The target is an ArsR family transcriptional regulator from an unclassified Acidovorax, possibly just one domain of it: MTRAPALRKLLAVEPLYRDEIFEVMGGQRIHVLQAIDELKRSGDLDTPGGPKHFRCRYRLTPKGRARAFGSPA

Our starting binder is an antibody Fv: VH: QVHLVQSGSELKKPGASVKVSCKASGYTSTNHGIKWVRQAPGQGLEWMGWIDTGNGKAAYAQGFTGRFVFSLDTSVDTAFLEISSLKTEDTGIYYCATEDDSEYDDDTVLYLGLGVWGRGTLVTVSS VL: QSVLTQPPSASGTPGQSVNISCSGSSSDPNIIMPYWYQQLPGTAPKLLIYRMKRRPSGVPDRFSGSKSDTSASLAISGLRSEDEADYYCATIDIITFDLLFGGGTKLTVL

Computed backbone of the complex, before any changes:
Amino acid sequence: MTRAPALRKLLAVEPLYRDEIFEVMGGQRIHVLQAIDELKRSGDLDTPGGPKHFRCRYRLTPKGRARAFGSPA
Amino acid sequence: QVHLVQSGSELKKPGASVKVSCKASGYTSTNHGIKWVRQAPGQGLEWMGWIDTGNGKAAYAQGFTGRFVFSLDTSVDTAFLEISSLKTEDTGIYYCATEDDSEYDDDTVLYLGLGVWGRGTLVTVSS
Amino acid sequence: QSVLTQPPSASGTPGQSVNISCSGSSSDPNIIMPYWYQQLPGTAPKLLIYRMKRRPSGVPDRFSGSKSDTSASLAISGLRSEDEADYYCATIDIITFDLLFGGGTKLTVL
Repeated sequence: MTRAPALRKLLAVEPLYRDEIFEVMGGQRIHVLQAIDELKRSGDLDTPGGPKHFRCRYRLTPKGRARAFGSPA
Repeated sequence: QVHLVQSGSELKKPGASVKVSCKASGYTSTNHGIKWVRQAPGQGLEWMGWIDTGNGKAAYAQGFTGRFVFSLDTSVDTAFLEISSLKTEDTGIYYCATEDDSEYDDDTVLYLGLGVWGRGTLVTVSS
Repeated sequence: QSVLTQPPSASGTPGQSVNISCSGSSSDPNIIMPYWYQQLPGTAPKLLIYRMKRRPSGVPDRFSGSKSDTSASLAISGLRSEDEADYYCATIDIITFDLLFGGGTKLTVL
């Protein structure tokens, strides 16, 4: 997915709340949701499960951080 | 709370070297880095790069990949900027900066919200 | 190459509002995650705004930030003489992880 690499690099700068991710990324909301889902499925994104996920910052896993700094641009 | 104390002003001739220090209180508690920013007289802020305080690896902005070296001495919580082969255009104030750890957590690899700044070190290079 | 363009100066009178703009260059017009810094004369920069619109502790709410895809804006309401300073926007280049600073805006308060 084309937006997931950009989101990964962005979260390497610092963790973001869900609404901040939409505001920073811009564009169509569905494409941002797809990027979030892709990073979750690939194990790059560590989000708290359950009812508080909108109140916690999305952050990279150690795997995701390594890929943000080591991947081709 | 993190504080950054920078070394005093330097007056140098072209061709010399200078080593600016940046001592941190609370330095050992984070995986963040020390960021370096230059400001030439009457000019704006210029990003130089950073050094990761957890692993000691430096990343340099374009234009700072030659004569500029970031280093650490973790035994005294101090980061250093060394500039070799000084040129008159190196004259300026050199700031170190980091995040305010009351605003950030230790899971972040790279923080660019620079909430804590040293007072700057004036380096003057004149013939 | 990415360049952030700010007006070189801005002015206002005490009690008024002022906006300082920050635009990406024609080759990279997007402002991804804006930061704002205040630099009072003879002092180090101070962080005013991070992550687009958040304020660090101690920064009053009369300073506010906003973003669009191509630009960022710093709004200062209730202008005071102590707000006279240089203001820099910054953003992240997500390819290089470099912080890109704008050229700065000198705010004068009359």

All structures and binding effects here are inferred by computation, not observed. Numbering runs sequentially along each chain; binder residues carry VH or VL, and unprefixed residues belong to the target.

The site combines a nonpolar surface, including L10, V13, V24 and F69, with acidic E14, E20 and E23 and basic R57 and R59. At the start, VL M33, VL I92 and VL F97 cover much of the nonpolar part. VL R51 forms salt bridges with E14 and E20, while in CDR-H3, VH D105 pairs with R57 and VH D107 with R59. This design is our first lead.

## Variant 1

VH L112M + VL R54F scores below the starting design, which we keep. VH L112, in CDR-H3, has no stable contact, while VL R54, in CDR-L2, grazes Y17 and E20. Removing a positive charge near E20 may hurt, but the variant cannot be placed reliably enough to tell.

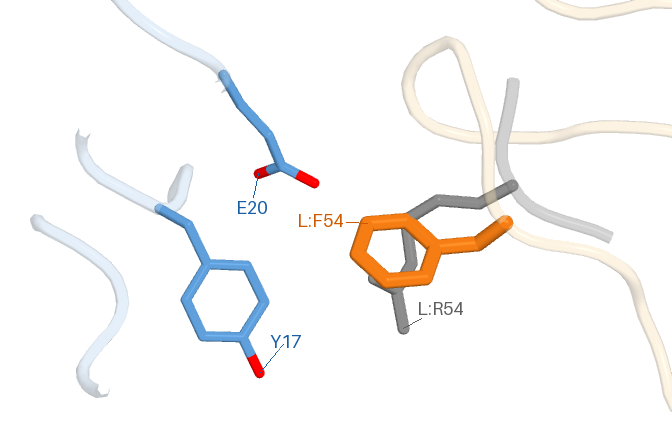
VL R54F, with the old side chain gray, the new one orange, and target residues Y17 and E20 blue. These views use one predicted model apiece and draw its polar contacts as dashes; the discussion ignores those that don't recur across predictions.

## Variant 2

VL N30G + VL I92V is predicted to be beneficial and becomes the current lead. VL position 30, in CDR-L1, makes no lasting contact either way. In CDR-L3, the smaller valine still rests against V13, and VL I94 gains contact with K9. Perhaps the loop settles better, though neither mutation can take sole credit.

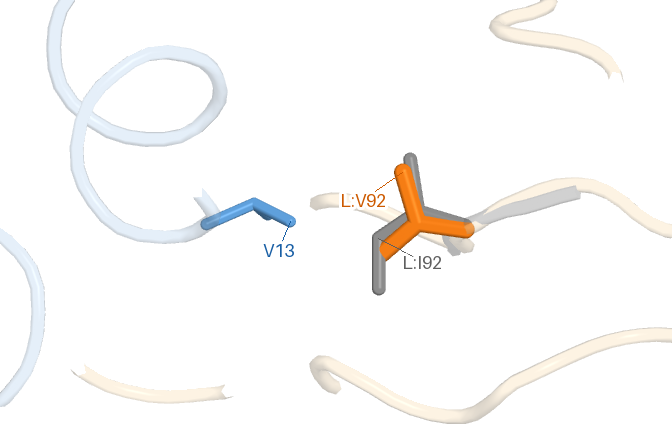
VL I92V beside target V13.

## Variant 3

With VH L110Y + VL I32V, predicted binding is weaker, so the lead stands. VH L110 only brushes A12 and V13, as VL I32 does V24. A bulky tyrosine might crowd CDR-H3, but such light contacts explain little, and the new arrangement is uncertain.

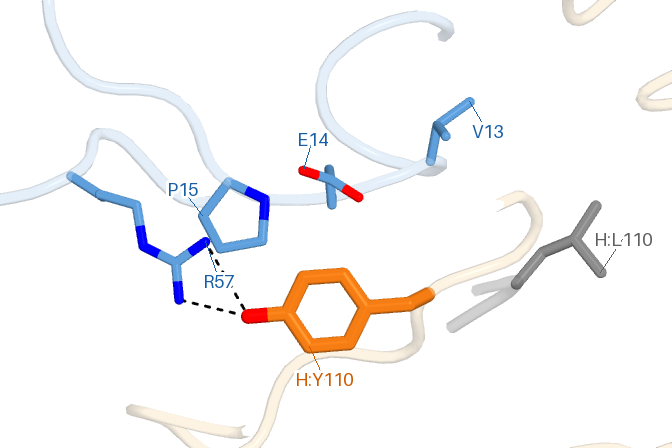
VH L110Y near target V13, E14, P15 and R57.

## Variant 4

VL I31T + VL M33Y + VL I94E + VL F97V scores far below the current lead and is dropped. In the lead's CDR-L1, VL I31 meets V24 and M25, and VL M33 covers L10, V13 and V24. In CDR-L3, VL I94 lies against A6, K9 and L10, and VL F97 against K9, A12, V13 and F69. No dependable complex emerges, plausibly because so much nonpolar surface changes shape or polarity together.

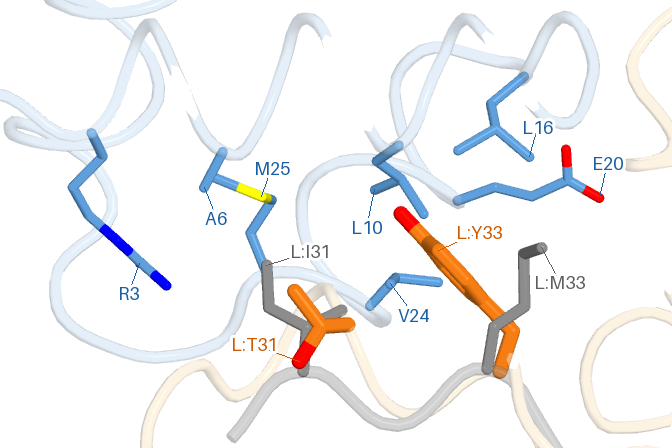
VL M33Y + VL I31T laid onto the earlier pose, near target L10, L16, V24 and M25.

## Variant 5

The predicted effect of VH Y111W + VH L112M + VL Y35L + VL I94V is strongly negative, and we discard it. Beforehand, VH Y111 skims E14, VL Y35 skims V13 and E14, VH L112 sits against V13, and VL I94 reaches A6, K9 and L10. The variant's placement is unresolved. Since the replacements are all hydrophobic, shape probably matters too.

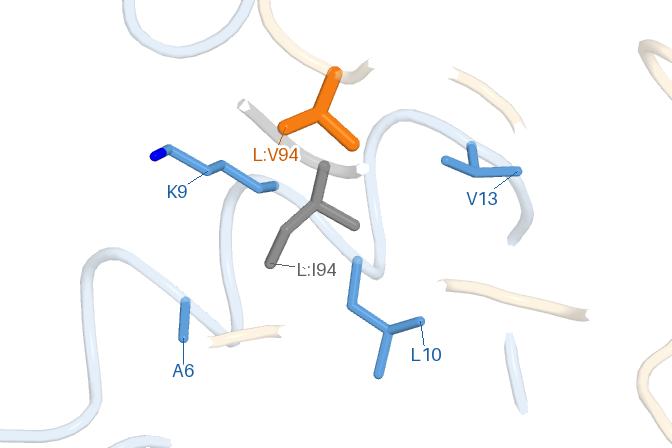
VL I94V with target A6, K9, L10 and V13.

## Variant 6

VH T108D + VH V109T + VL Y35V + VL I94F is predicted to be strongly deleterious, leaving the lead unchanged. With no trustworthy new structure, we reason from the old one. VH T108 contacts E14, which could repel an aspartate. VH V109 lies against R65 and F69, and VL Y35 lightly meets V13 and E14. A phenylalanine might also overfill the space VL I94 occupies.

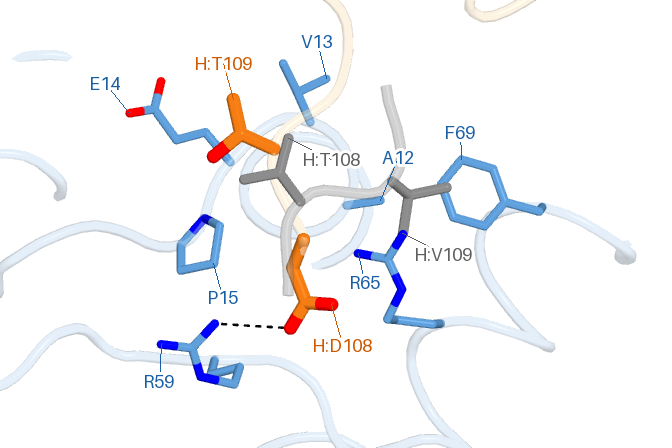
VH T108D + VH V109T among target E14, P15, R59, R65 and F69.

## Variant 7

For VL R51G + VL F97H, predicted binding is much weaker, and neither is kept. Glycine cannot reproduce the salt bridges from VL R51 to E14 and E20, or its contact with L16. Histidine offers a more polar ring where VL F97 meets K9, A12, V13 and F69. Either could be costly, and the variant finds no convincing placement.

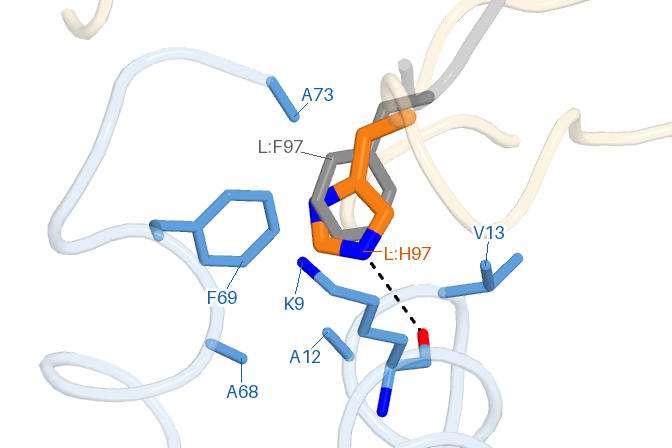
VL F97H facing target K9, A12, V13, A68 and F69.

## Variant 8

VH D105E + VL V92T scores below the current lead and is set aside. VH D105 bridges to R57 and R59, whereas the longer glutamate merely grazes Y17 and R57, suggesting that reach matters as well as charge. VL T92 retains the V13 contact. Elsewhere, packing is lost between VH D107 and R59, VH V109 and F69, and VL M33 and L10.

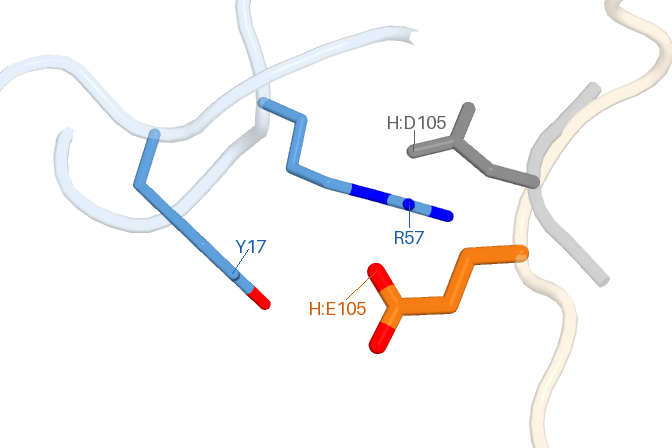
VH D105E near target Y17 and R57, with the old binder laid onto the new pose.

## Variant 9

VH G33F + VL P29T has a positive predicted effect, and both carry forward. In CDR-H1, VH F33 just reaches R65, where glycine had no stable contact; VL position 29 has none before or after. VH L110 gains packing against F69, yet VH D105 and VH D107 lose their salt bridges to R59. These mixed changes do not clearly explain the gain.

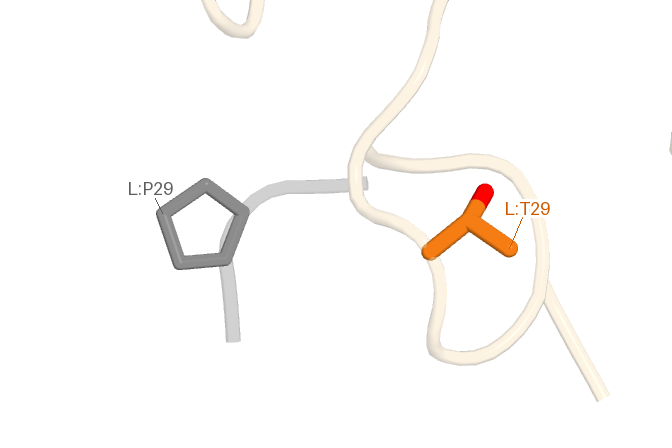
VL P29T, with the old binder laid onto the new pose and no target residue close enough to draw.

## Variant 10

VH Y111E + VL I95V is predicted to be deleterious, so we keep the current lead. There, VH Y111 makes a backbone hydrogen bond with V13 and leans against E14. Glutamate retains only a faint V13 contact, perhaps because E14 repels it. VL position 95, in CDR-L3, brushes K9 either way.

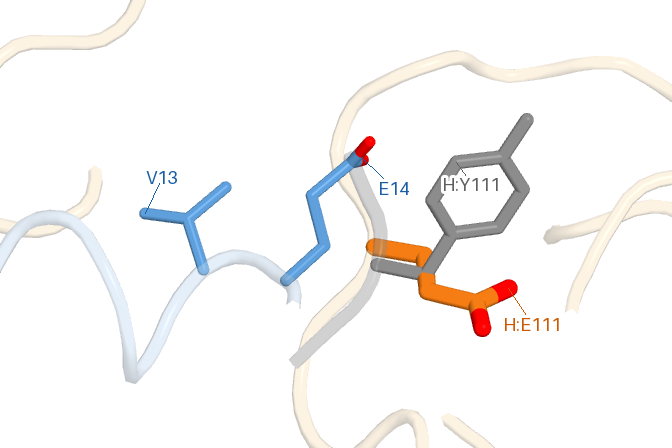
VH Y111E beside target V13 and E14.

## Variant 11

VH D106T + VH V109N + VL I32R + VL I95S scores above the current lead and replaces it. VH T106 gives up the aspartate's salt bridge to R59, but VH D105 regains one. VH N109 contacts E14 as well as P15, which valine already met. VL S95 turns a glancing K9 contact into a backbone hydrogen bond, while VL position 32 still only skims V24.

In CDR-H2, VH W50 now rests against F69 and VH K57 hydrogen bonds to the F69 backbone. Together, these gains may outweigh a lost hydrogen bond between VL Y35 and E14.

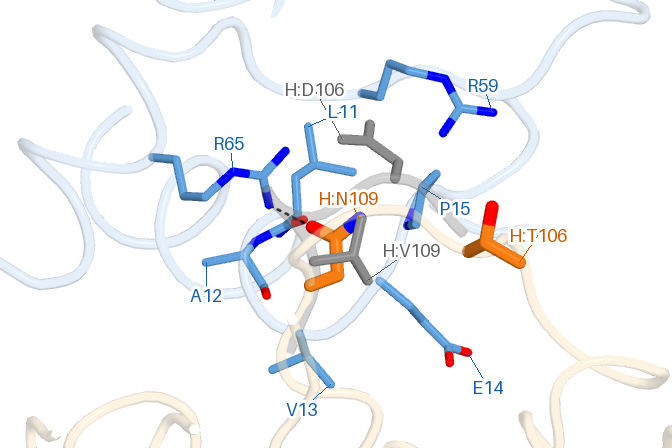
VH V109N + VH D106T with target E14, P15, R59 and R65.

## Variant 12

With VH D105E + VL F97W, predicted binding is far weaker, and the lead holds. Glutamate again loses the salt bridges to R57 and R59. Tryptophan keeps K9, A12 and F69 but loses V13 and A68. The CDR-H2 contacts with F69 also disappear, and new hydrogen bonds to L11 and E14 apparently cannot compensate.

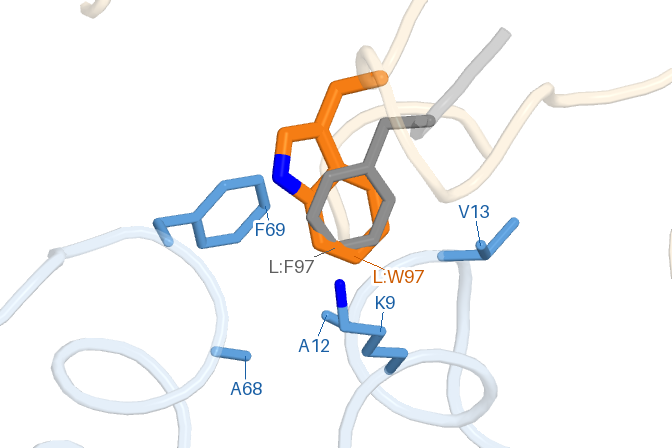
VL F97W among target K9, A12, V13, A68 and F69.

## Variant 13

VH W50M + VH L112V has a strongly negative predicted effect and is not retained. Methionine still meets F69, but the shorter valine no longer reaches V13. The binder shifts, losing the VH K57 hydrogen bond and the VH D105 salt bridges. Gains that include a bridge from VH D52 to R65 seem insufficient.

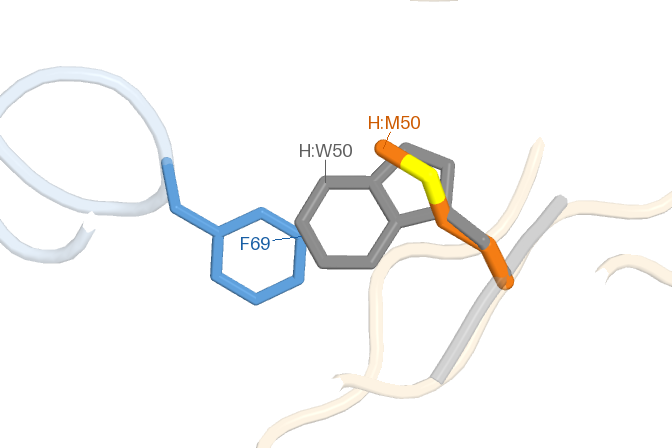
VH W50M beside target F69, with the old binder laid onto the new pose.

## Variant 14

VH Y104D + VH L110V + VL R51K + VL V92G scores far below the current lead, which stays. The complex is too uncertain to read, but aspartate would put a negative charge where VH Y104 meets E14. Branched valine might disturb the backbone hydrogen bonds from VH L110 to A12 and V13. Lysine may not span E14 and E20 as arginine does, and glycine removes a side chain that brushes V13.

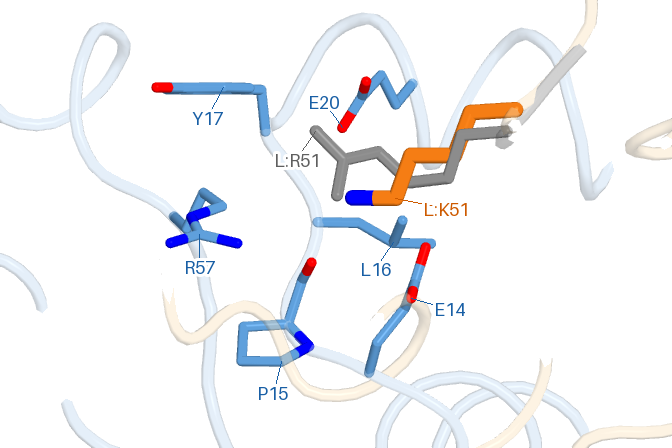
VL R51K laid onto the earlier pose, near target E14, L16, E20 and R57.

## Variant 15

VH Y104P + VL R32E is predicted to be deleterious and is dropped. Proline loses the tyrosine's contact with E14, while VL position 32 grazes V24 with either charge. CDR-H3 appears to rearrange: it gains backbone hydrogen bonds to R57, but loses the links from VH D105 to R57, VH D107 to R59 and VH T108 to R65.

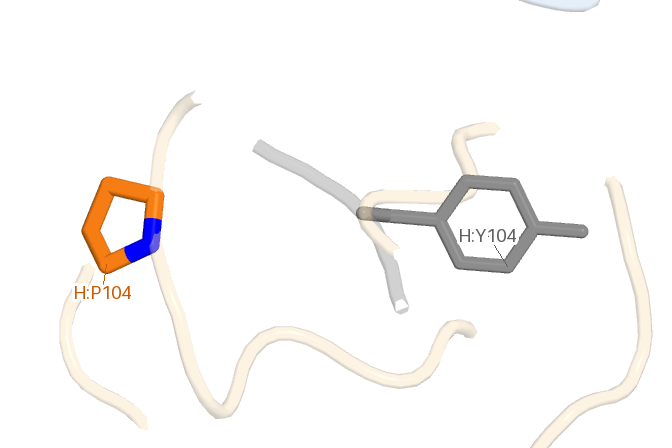
VH Y104P, with the old binder laid onto the new pose and no target residue near enough to show.

## The resulting design

Variant 11 is the best overall. It carries VH G33F + VH D106T + VH V109N and VL P29T + VL N30G + VL I32R + VL I92V + VL I95S. Its predicted binding is far stronger than the start's, with moderate confidence in the modelled interface.

Here is its sequence: VH: QVHLVQSGSELKKPGASVKVSCKASGYTSTNHFIKWVRQAPGQGLEWMGWIDTGNGKAAYAQGFTGRFVFSLDTSVDTAFLEISSLKTEDTGIYYCATEDDSEYDTDTNLYLGLGVWGRGTLVTVSS VL: QSVLTQPPSASGTPGQSVNISCSGSSSDTGIRMPYWYQQLPGTAPKLLIYRMKRRPSGVPDRFSGSKSDTSASLAISGLRSEDEADYYCATVDISTFDLLFGGGTKLTVL

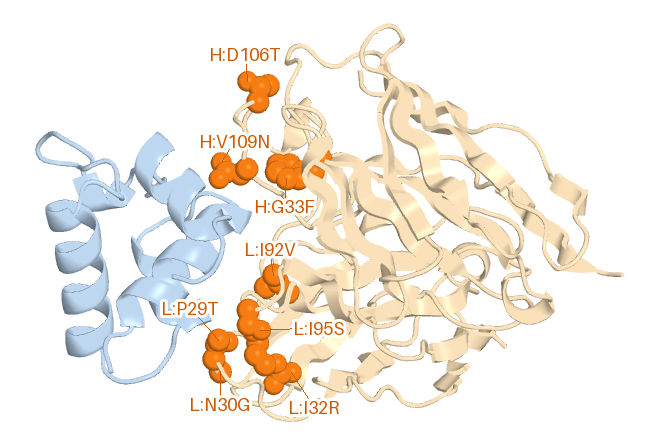
The final complex, with the target pale blue, the binder pale orange, and side chains that differ from the start as orange spheres.

So what does this target want? The predictions favor closely fitted nonpolar side chains: VL M33 over L10 and V24, VL I94 along A6, K9 and L10, VL F97 between V13 and F69, VH L112 at V13, and VH W50 at F69. They also favor arginine at VL 51 for E14 and E20, and aspartates at VH 105 and VH 107 for the basic patch of R57 and R59. In CDR-H3, VH L110 and VH Y111 pair with the target backbone around V13, while the rings of VH Y104 and VH Y111 lie against E14.

The predictions disfavor acids beside E14, resizing VL I94, VL F97 or VH L112, and lengthening VH D105. Because the mutations always come in groups, these preferences remain inferences. The predicted gains come from variants that preserve this core and adjust the residues around it.